The target was the MTTase N-terminal domain of ribosomal protein uS12 methylthiotransferase RimO from Thermus thermophilus.

Target sequence: AKIGFVSLGCPKALVDSEQILSRLKALGYETSPSYEEAELVIVNTCGFINEAVEESLEVIGEALKENGKVVVTGCLGARPEKIRERHPQVLAITGPGEVERVLEAVQVVLP

Starting antibody Fv, numbered sequentially along each chain: VH: QVQLVQSGAEVKKPGASVKVSCKASGYTFTDSLMHWVRQAPGQGLEWMGYIYPANDPTKYNEKFKGKATMTSDTSASTAYMELSSLRSDDTAVYYCARMELSDWVMDYWGQGTTVTVSS VL: DIVMTQSPSTLSASVGDRVTITCKASQSINFYVAWYQQKPGKAPKLLISDASTLQSGVPSRFSGSGSGTEFTLTISSLQPDDFATYFCQQTYSLYGTFGQGTKLEIK

Folding the sequences together gives this model.
Amino acid sequence: AKIGFVSLGCPKALVDSEQILSRLKALGYETSPSYEEAELVIVNTCGFINEAVEESLEVIGEALKENGKVVVTGCLGARPEKIRERHPQVLAITGPGEVERVLEAVQVVLP
Amino acid sequence: QVQLVQSGAEVKKPGASVKVSCKASGYTFTDSLMHWVRQAPGQGLEWMGYIYPANDPTKYNEKFKGKATMTSDTSASTAYMELSSLRSDDTAVYYCARMELSDWVMDYWGQGTTVTVSS
Amino acid sequence: DIVMTQSPSTLSASVGDRVTITCKASQSINFYVAWYQQKPGKAPKLLISDASTLQSGVPSRFSGSGSGTEFTLTISSLQPDDFATYFCQQTYSLYGTFGQGTKLEIK
Repeated sequence: AKIGFVSLGCPKALVDSEQILSRLKALGYETSPSYEEAELVIVNTCGFINEAVEESLEVIGEALKENGKVVVTGCLGARPEKIRERHPQVLAITGPGEVERVLEAVQVVLP
Repeated sequence: QVQLVQSGAEVKKPGASVKVSCKASGYTFTDSLMHWVRQAPGQGLEWMGYIYPANDPTKYNEKFKGKATMTSDTSASTAYMELSSLRSDDTAVYYCARMELSDWVMDYWGQGTTVTVSS
Repeated sequence: DIVMTQSPSTLSASVGDRVTITCKASQSINFYVAWYQQKPGKAPKLLISDASTLQSGVPSRFSGSGSGTEFTLTISSLQPDDFATYFCQQTYSLYGTFGQGTKLEIK
């Protein structure tokens, strides 16, 4: 199965993204450079300041529009209420540094 | 107004099977996991497993592999759990419970189905 | 597997008392704990998620705290409606592991 991955640009998000991608590859998933070819998109969010929160929400919205199957993780995922209000169609929400929980969600959605 | 309505109480003899149903309403059935939890008389809550109705992946507590079979019918918005080769220690209340992957808690529960296994 | 150990097993208290129930996890689970209330003959009711987030409609006398391996449920001033059995649950993984329960009885 092919997974699209978007990492918003704070240093903590980059570390989590590398761990998630490595583990997905070990489980037999492939990455996709486009939303159209992906069966699922993971958005690794940032939420340190209000501008980063809005950027994260906009990127989630774009991913949903292009693909329809979105899992959200990262810093904004630790405060999921805004994500649920703005984008109720998101399939799963997890917090920062939660690589195992991201993997569990992916394996449920794309078995 | 999420609601989970379970099938009625069952009295069975040892060696028989039982299939408990859990009909969901008030949400999109395929968007959430359905868990099964048992409670023997006077005992605590014991997780049995889940099904994800969208693709039918299941996960079982190792204790119940071979005893329980979890299925769903998306056209009827209904989850099922079948217990085989019933023994007296399978006597319990069996609950279904919904879980959304956005918060990983069992936020809505069925009313429970009492299964009594006696000679 | 994550094991949740709940204490005490039974707690006797009077209306107006402050009560505390403890749950310990066998490994660090961040704040991923839920608390449920169960009355006789009824299904469990979710009270608290993520260790401390009170669910809608739950009285403010209920509170939760903790992170890592130790978690508490507190009722600040016990009311007659609060006599029930309480369960913690780890929500760190999709295995729905519960503590063994605490029966809160009227003294």

All structures and outcomes described here are computed predictions that have not been verified by measurement.

Heavy Leu33 to Phe, combined with light Leu94 to Lys, appeared highly detrimental to predicted binding. Heavy Leu33 had only grazed target Val108, whereas light Leu94 had rested against target Glu104 and hydrogen-bonded to it through the backbone. The variant could not be placed reliably on the target, and neither substitution could be singled out as the cause.

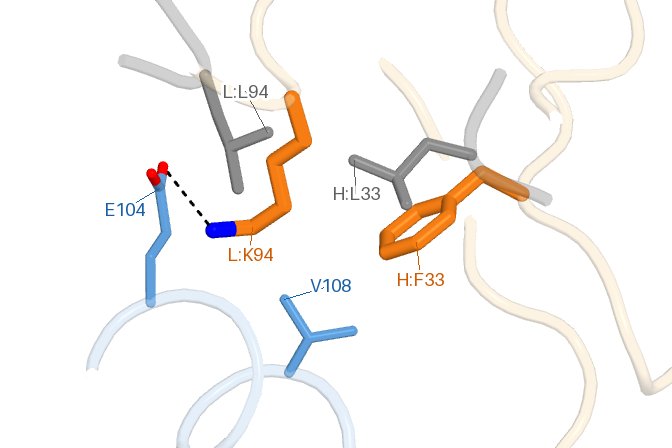
Light Leu94 to Lys and heavy Leu33 to Phe with target Glu104 and Val108, showing old side chains in gray, new ones in orange and target residues in blue. Each close-up shows one of several predicted models, with close polar atoms joined by dashes; the discussion ignores those that don't recur across predictions.

When heavy Trp104 to Ser was put into the starting design, predicted affinity fell. The indole had lain against target Arg101, which serine scarcely reached. Heavy Tyr50 also lost its contact with target Val108, and gains elsewhere did not compensate. This suggested that heavy position 104 benefited from a large side chain.

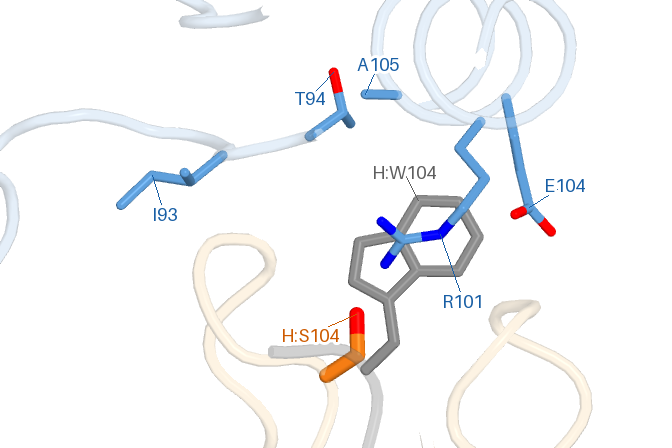
Heavy Trp104 to Ser with target Ile93, Thr94, Arg101 and Glu104.

The variant pairing heavy Trp104 to Ser with light Tyr32 to Asp was predicted to be a far weaker binder than the starting design. Light Tyr32 had both packed against and hydrogen-bonded to target Glu98 and Arg101, while aspartate placed a negative charge beside Glu98. Although heavy Ser104 now bonded to target Arg101, the light Tyr92 backbone no longer did. The drop exceeded that for serine alone, plausibly through charge repulsion and loss of the tyrosine ring.

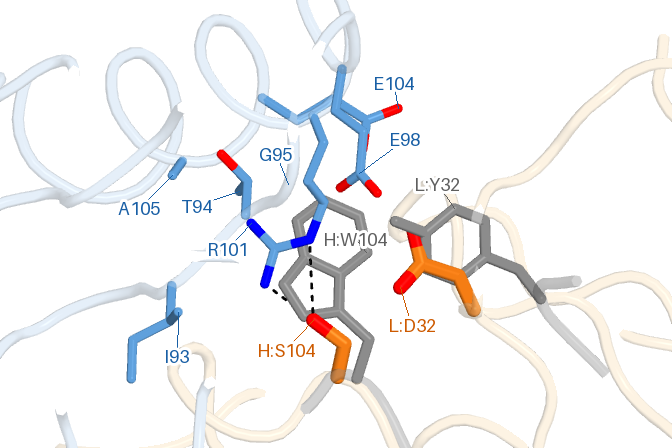
Light Tyr32 to Asp and heavy Trp104 to Ser with target Thr94, Glu98 and Arg101.

Heavy Asn55 to Phe appeared inconsequential for modelled binding and was set aside. The ring kept the contact with target Pro111 and replaced a hydrogen bond to the target Val109 backbone with nonpolar contact, perhaps an even exchange. Elsewhere, light Phe31 reached target Ala78 and Pro80, while light Leu94 lost its bond to target Glu104.

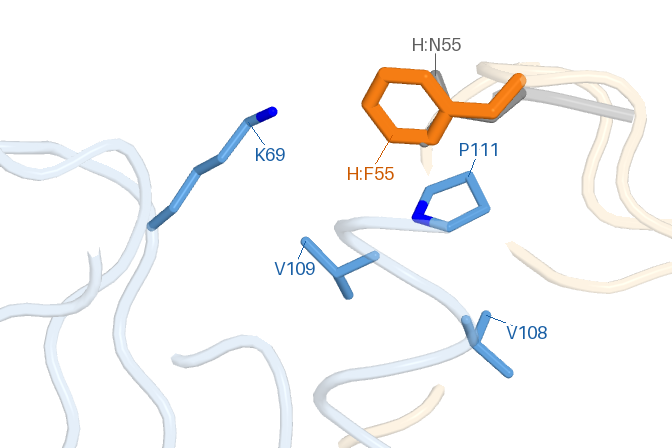
Heavy Asn55 to Phe with target Val108, Val109 and Pro111.

With heavy Ser102 to Ile in the binder, computed affinity held, and the starting design was retained. The serine backbone had bonded to target Arg84. Isoleucine instead made a main-chain bond with target Leu91 and nestled among target Arg84, Pro88, Val90 and Ile93. Heavy Tyr50 parted from target Val108, however, and the broader contact brought no net advantage.

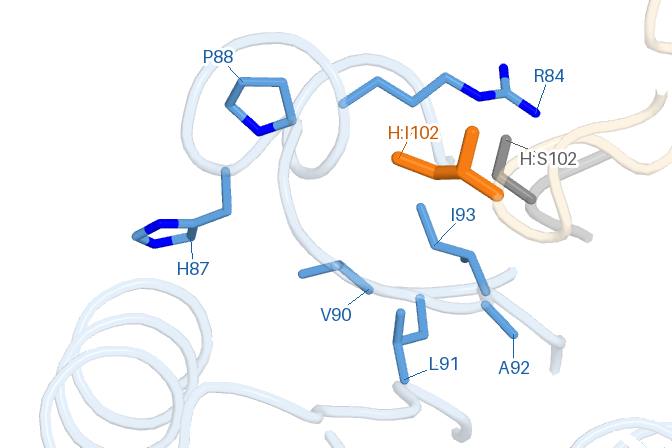
Heavy Ser102 to Ile with target Arg84, Pro88, Val90, Leu91 and Ile93.

A variant carrying heavy Ser32 to Ala, heavy Pro57 to Asn and heavy Ser102 to Thr was a stronger predicted binder and replaced the starting design as the best design so far. Like the proline, heavy Asn57 touched target Pro111, but its amide also bonded to the backbone of target Gln107 and Val108. Heavy Thr102 kept the backbone bond to target Arg84 and, with its extra methyl group, met target Ala92 and Ile93. Heavy position 32 made no lasting contact before or after. The gain could not be assigned to any single substitution.

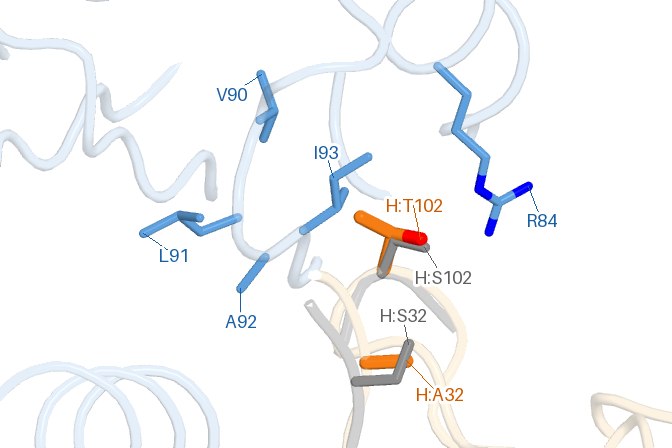
Heavy Ser102 to Thr and heavy Ser32 to Ala with target Arg84, Ala92 and Ile93.

On this new background, heavy Glu100 to Tyr with heavy Thr102 to Gly appeared neutral for predicted binding and was not retained. Neither residue at heavy position 100 engaged the target steadily. Glycine gave up the threonine's packing but kept the bond to target Arg84. Its new main-chain bond with target Leu91 may have offset the one lost between heavy Leu101 and target Ile93.

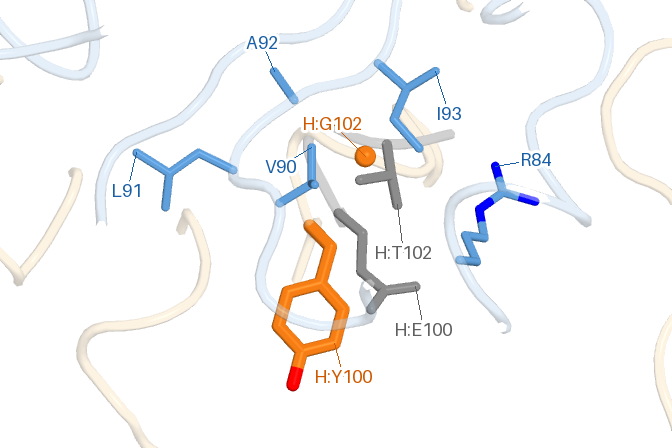
Heavy Thr102 to Gly and heavy Glu100 to Tyr with target Arg84, Leu91 and Ile93.

When light Tyr95 to Ser was introduced, expected affinity stayed level, and the best design so far was unchanged. Both side chains merely brushed target Glu104, suggesting that the ring contributed little.

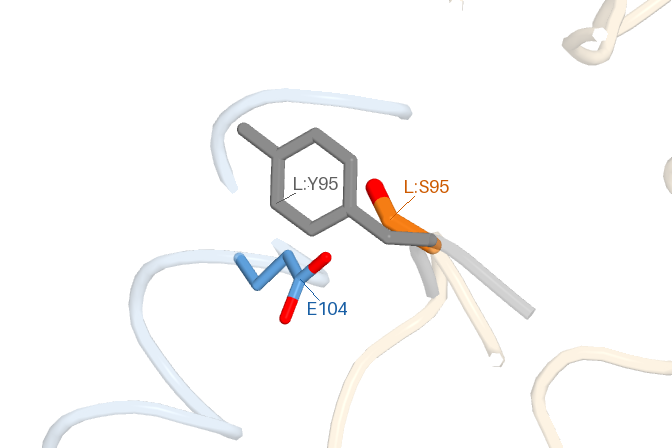
Light Tyr95 to Ser with target Glu104.

As a variant of the best design so far, light Ser93 to Asn was a stronger modelled binder and was carried forward. Asparagine, like serine, made only marginal contact with target Glu104, and heavy Trp104 stopped leaning on that glutamate. The contacts did not explain the improvement.

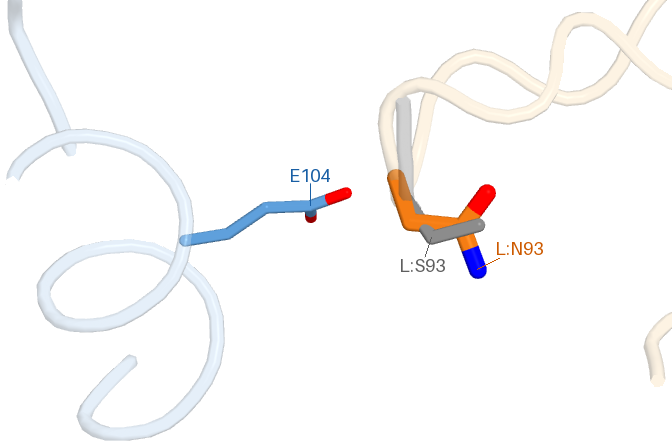
Light Ser93 to Asn with target Glu104.

Heavy Asn55 to Ile appeared to make little difference to computed binding and was not kept. Hydrogen bonds to the backbone of target Val108 and Val109 gave way to nonpolar contact with target Val109, Leu110 and Pro111. As with phenylalanine, this stretch of the target seemed to accept packing in place of hydrogen bonding.

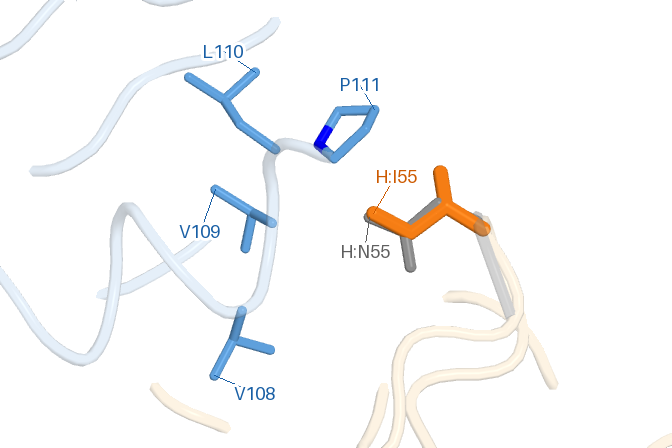
Heavy Asn55 to Ile with target Val108, Val109, Leu110 and Pro111.

When light Tyr95 to Ser was put into the design now containing light Asn93, predicted affinity again held. The position remained at the fringe of target Glu104. A salt bridge formed between heavy Lys59 and that glutamate without evident benefit, and the variant was not adopted.

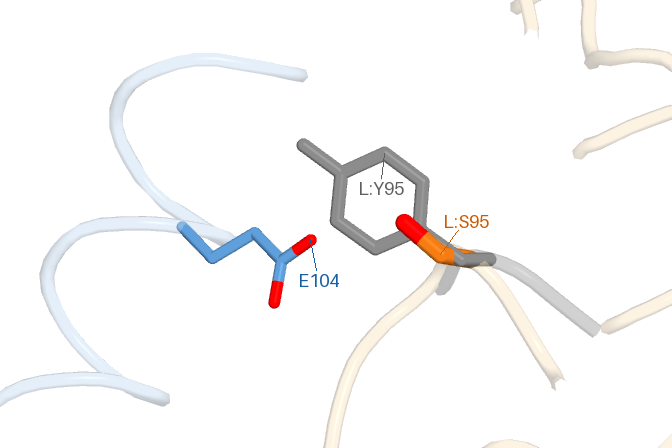
Light Tyr95 to Ser with target Glu104.

The variant with heavy Asn57 to Val and heavy Trp104 to Arg was predicted to bind about as well as the best design so far and did not replace it. Valine still touched target Pro111 but lacked the asparagine's bonds to the target backbone. Arginine lost the tryptophan's contacts with target Ile93 and Thr94, yet lay along target Arg101, bonded to its backbone and formed a salt bridge with target Glu104. These interactions may have balanced both the losses and the repulsion between the two arginines.

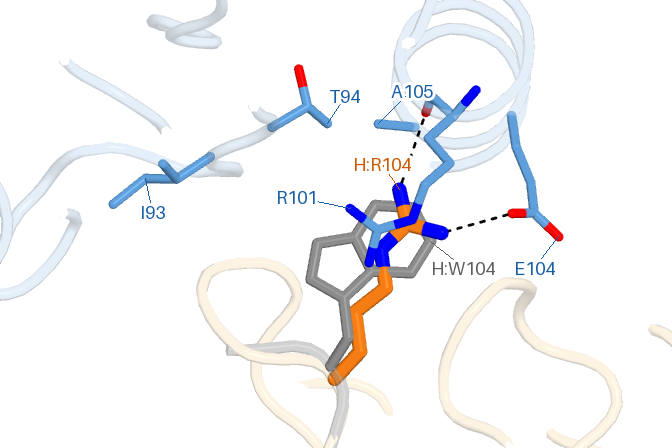
Heavy Trp104 to Arg with target Ile93, Thr94, Arg101 and Glu104.

Heavy Asp103 to Thr with light Tyr95 to Ser appeared beneficial to predicted binding, and both were carried forward. Heavy Asp103, salt-bridged to target Arg84 in the starting design, by now hardly reached it, whereas threonine settled against it. Light Ser95 stayed peripheral, heavy Lys59 again paired with target Glu104, and heavy Thr102 gained contact with target Val90. Because the light substitution alone had been neutral on the same background, heavy Thr103 probably drove the gain, alone or in concert with it.

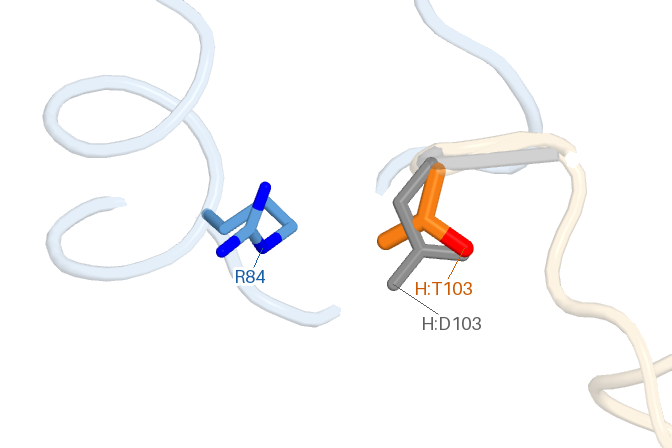
Heavy Asp103 to Thr with target Arg84.

When light Tyr32 to His was introduced, modelled affinity held, and tyrosine was retained. Histidine reproduced the packing and hydrogen bonds with target Glu98 and Arg101, suggesting that either polar ring could serve where aspartate had not.

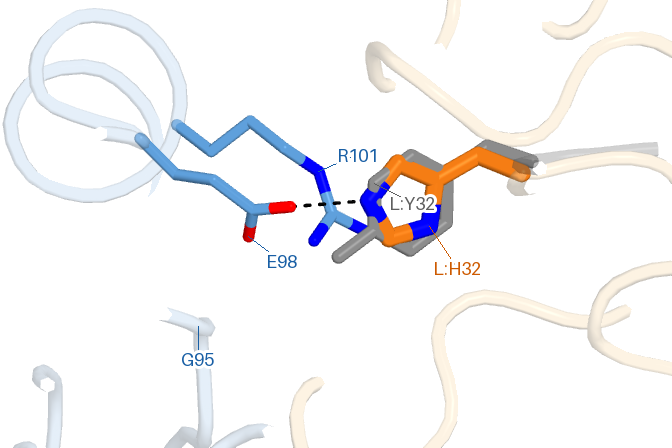
Light Tyr32 to His with target Gly95, Glu98 and Arg101.

As a variant of the best design so far, heavy Asn57 to Ile with heavy Thr102 to Tyr was a weaker predicted binder. Isoleucine kept the contact with target Pro111 but lost the bonds to the backbone of target Gln107 and Val108. Tyrosine reached target Pro80 and bonded to target Arg84, but gave up the threonine's contacts with target Val90 and Ala92. Heavy Asn55 also lost contacts, and the heavy Lys59 salt bridge broke. Either substitution could have been responsible.

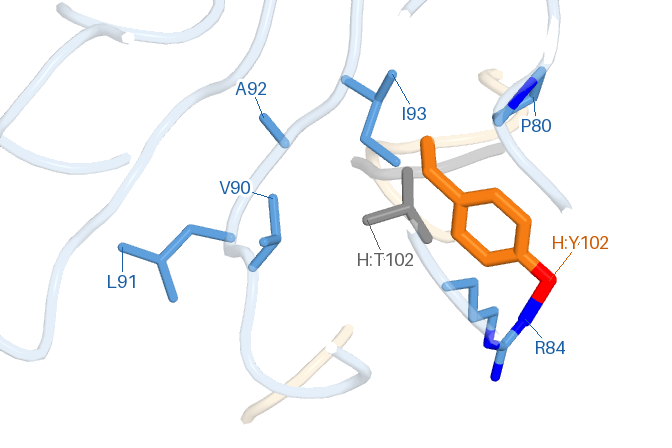
Heavy Thr102 to Tyr with target Pro80, Arg84, Val90, Ala92 and Ile93.

The best design overall carried heavy Ala32, Asn57, Thr102 and Thr103 with light Asn93 and Ser95. It was predicted to bind far better than the starting design, with a confidently modelled interface.

Final sequence: VH: QVQLVQSGAEVKKPGASVKVSCKASGYTFTDALMHWVRQAPGQGLEWMGYIYPANDNTKYNEKFKGKATMTSDTSASTAYMELSSLRSDDTAVYYCARMELTTWVMDYWGQGTTVTVSS VL: DIVMTQSPSTLSASVGDRVTITCKASQSINFYVAWYQQKPGKAPKLLISDASTLQSGVPSRFSGSGSGTEFTLTISSLQPDDFATYFCQQTYNLSGTFGQGTKLEIK

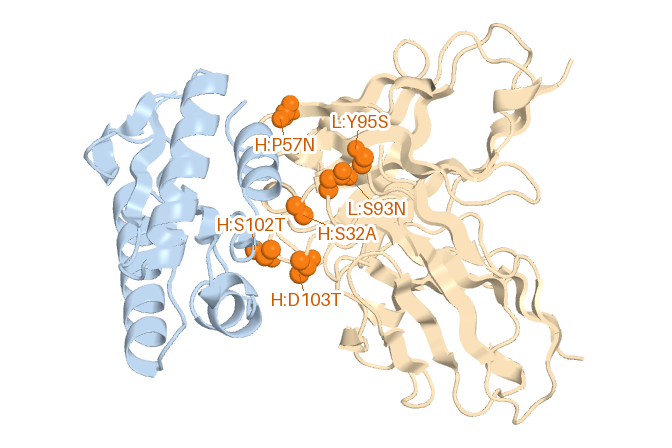
The whole final complex, with the target in pale blue, the binder in pale orange and side chains that differ from the start as orange spheres.

Taken together, the predictions favored surrounding target Arg101 with a hydrogen-bonding ring at light position 32, a large side chain at heavy position 104 and backbone bonds from light Thr91 and Tyr92. Along target Arg84 and Val90 through Ile93, they favored compact threonines at heavy positions 102 and 103, beside the main-chain pairing of heavy Leu101, although position 102 tolerated other residues. Target Gln107 through Pro111 was best met by the rings of heavy Tyr50 and Tyr52 and the amides of heavy Asn55 and Asn57, with nonpolar residues also accepted at position 55. Light Leu94 and heavy Lys59 engaged target Glu104. The predictions disfavored a small residue at heavy position 104, a negative charge beside target Glu98, and the pairings of heavy Phe33 with light Lys94 and heavy Ile57 with heavy Tyr102.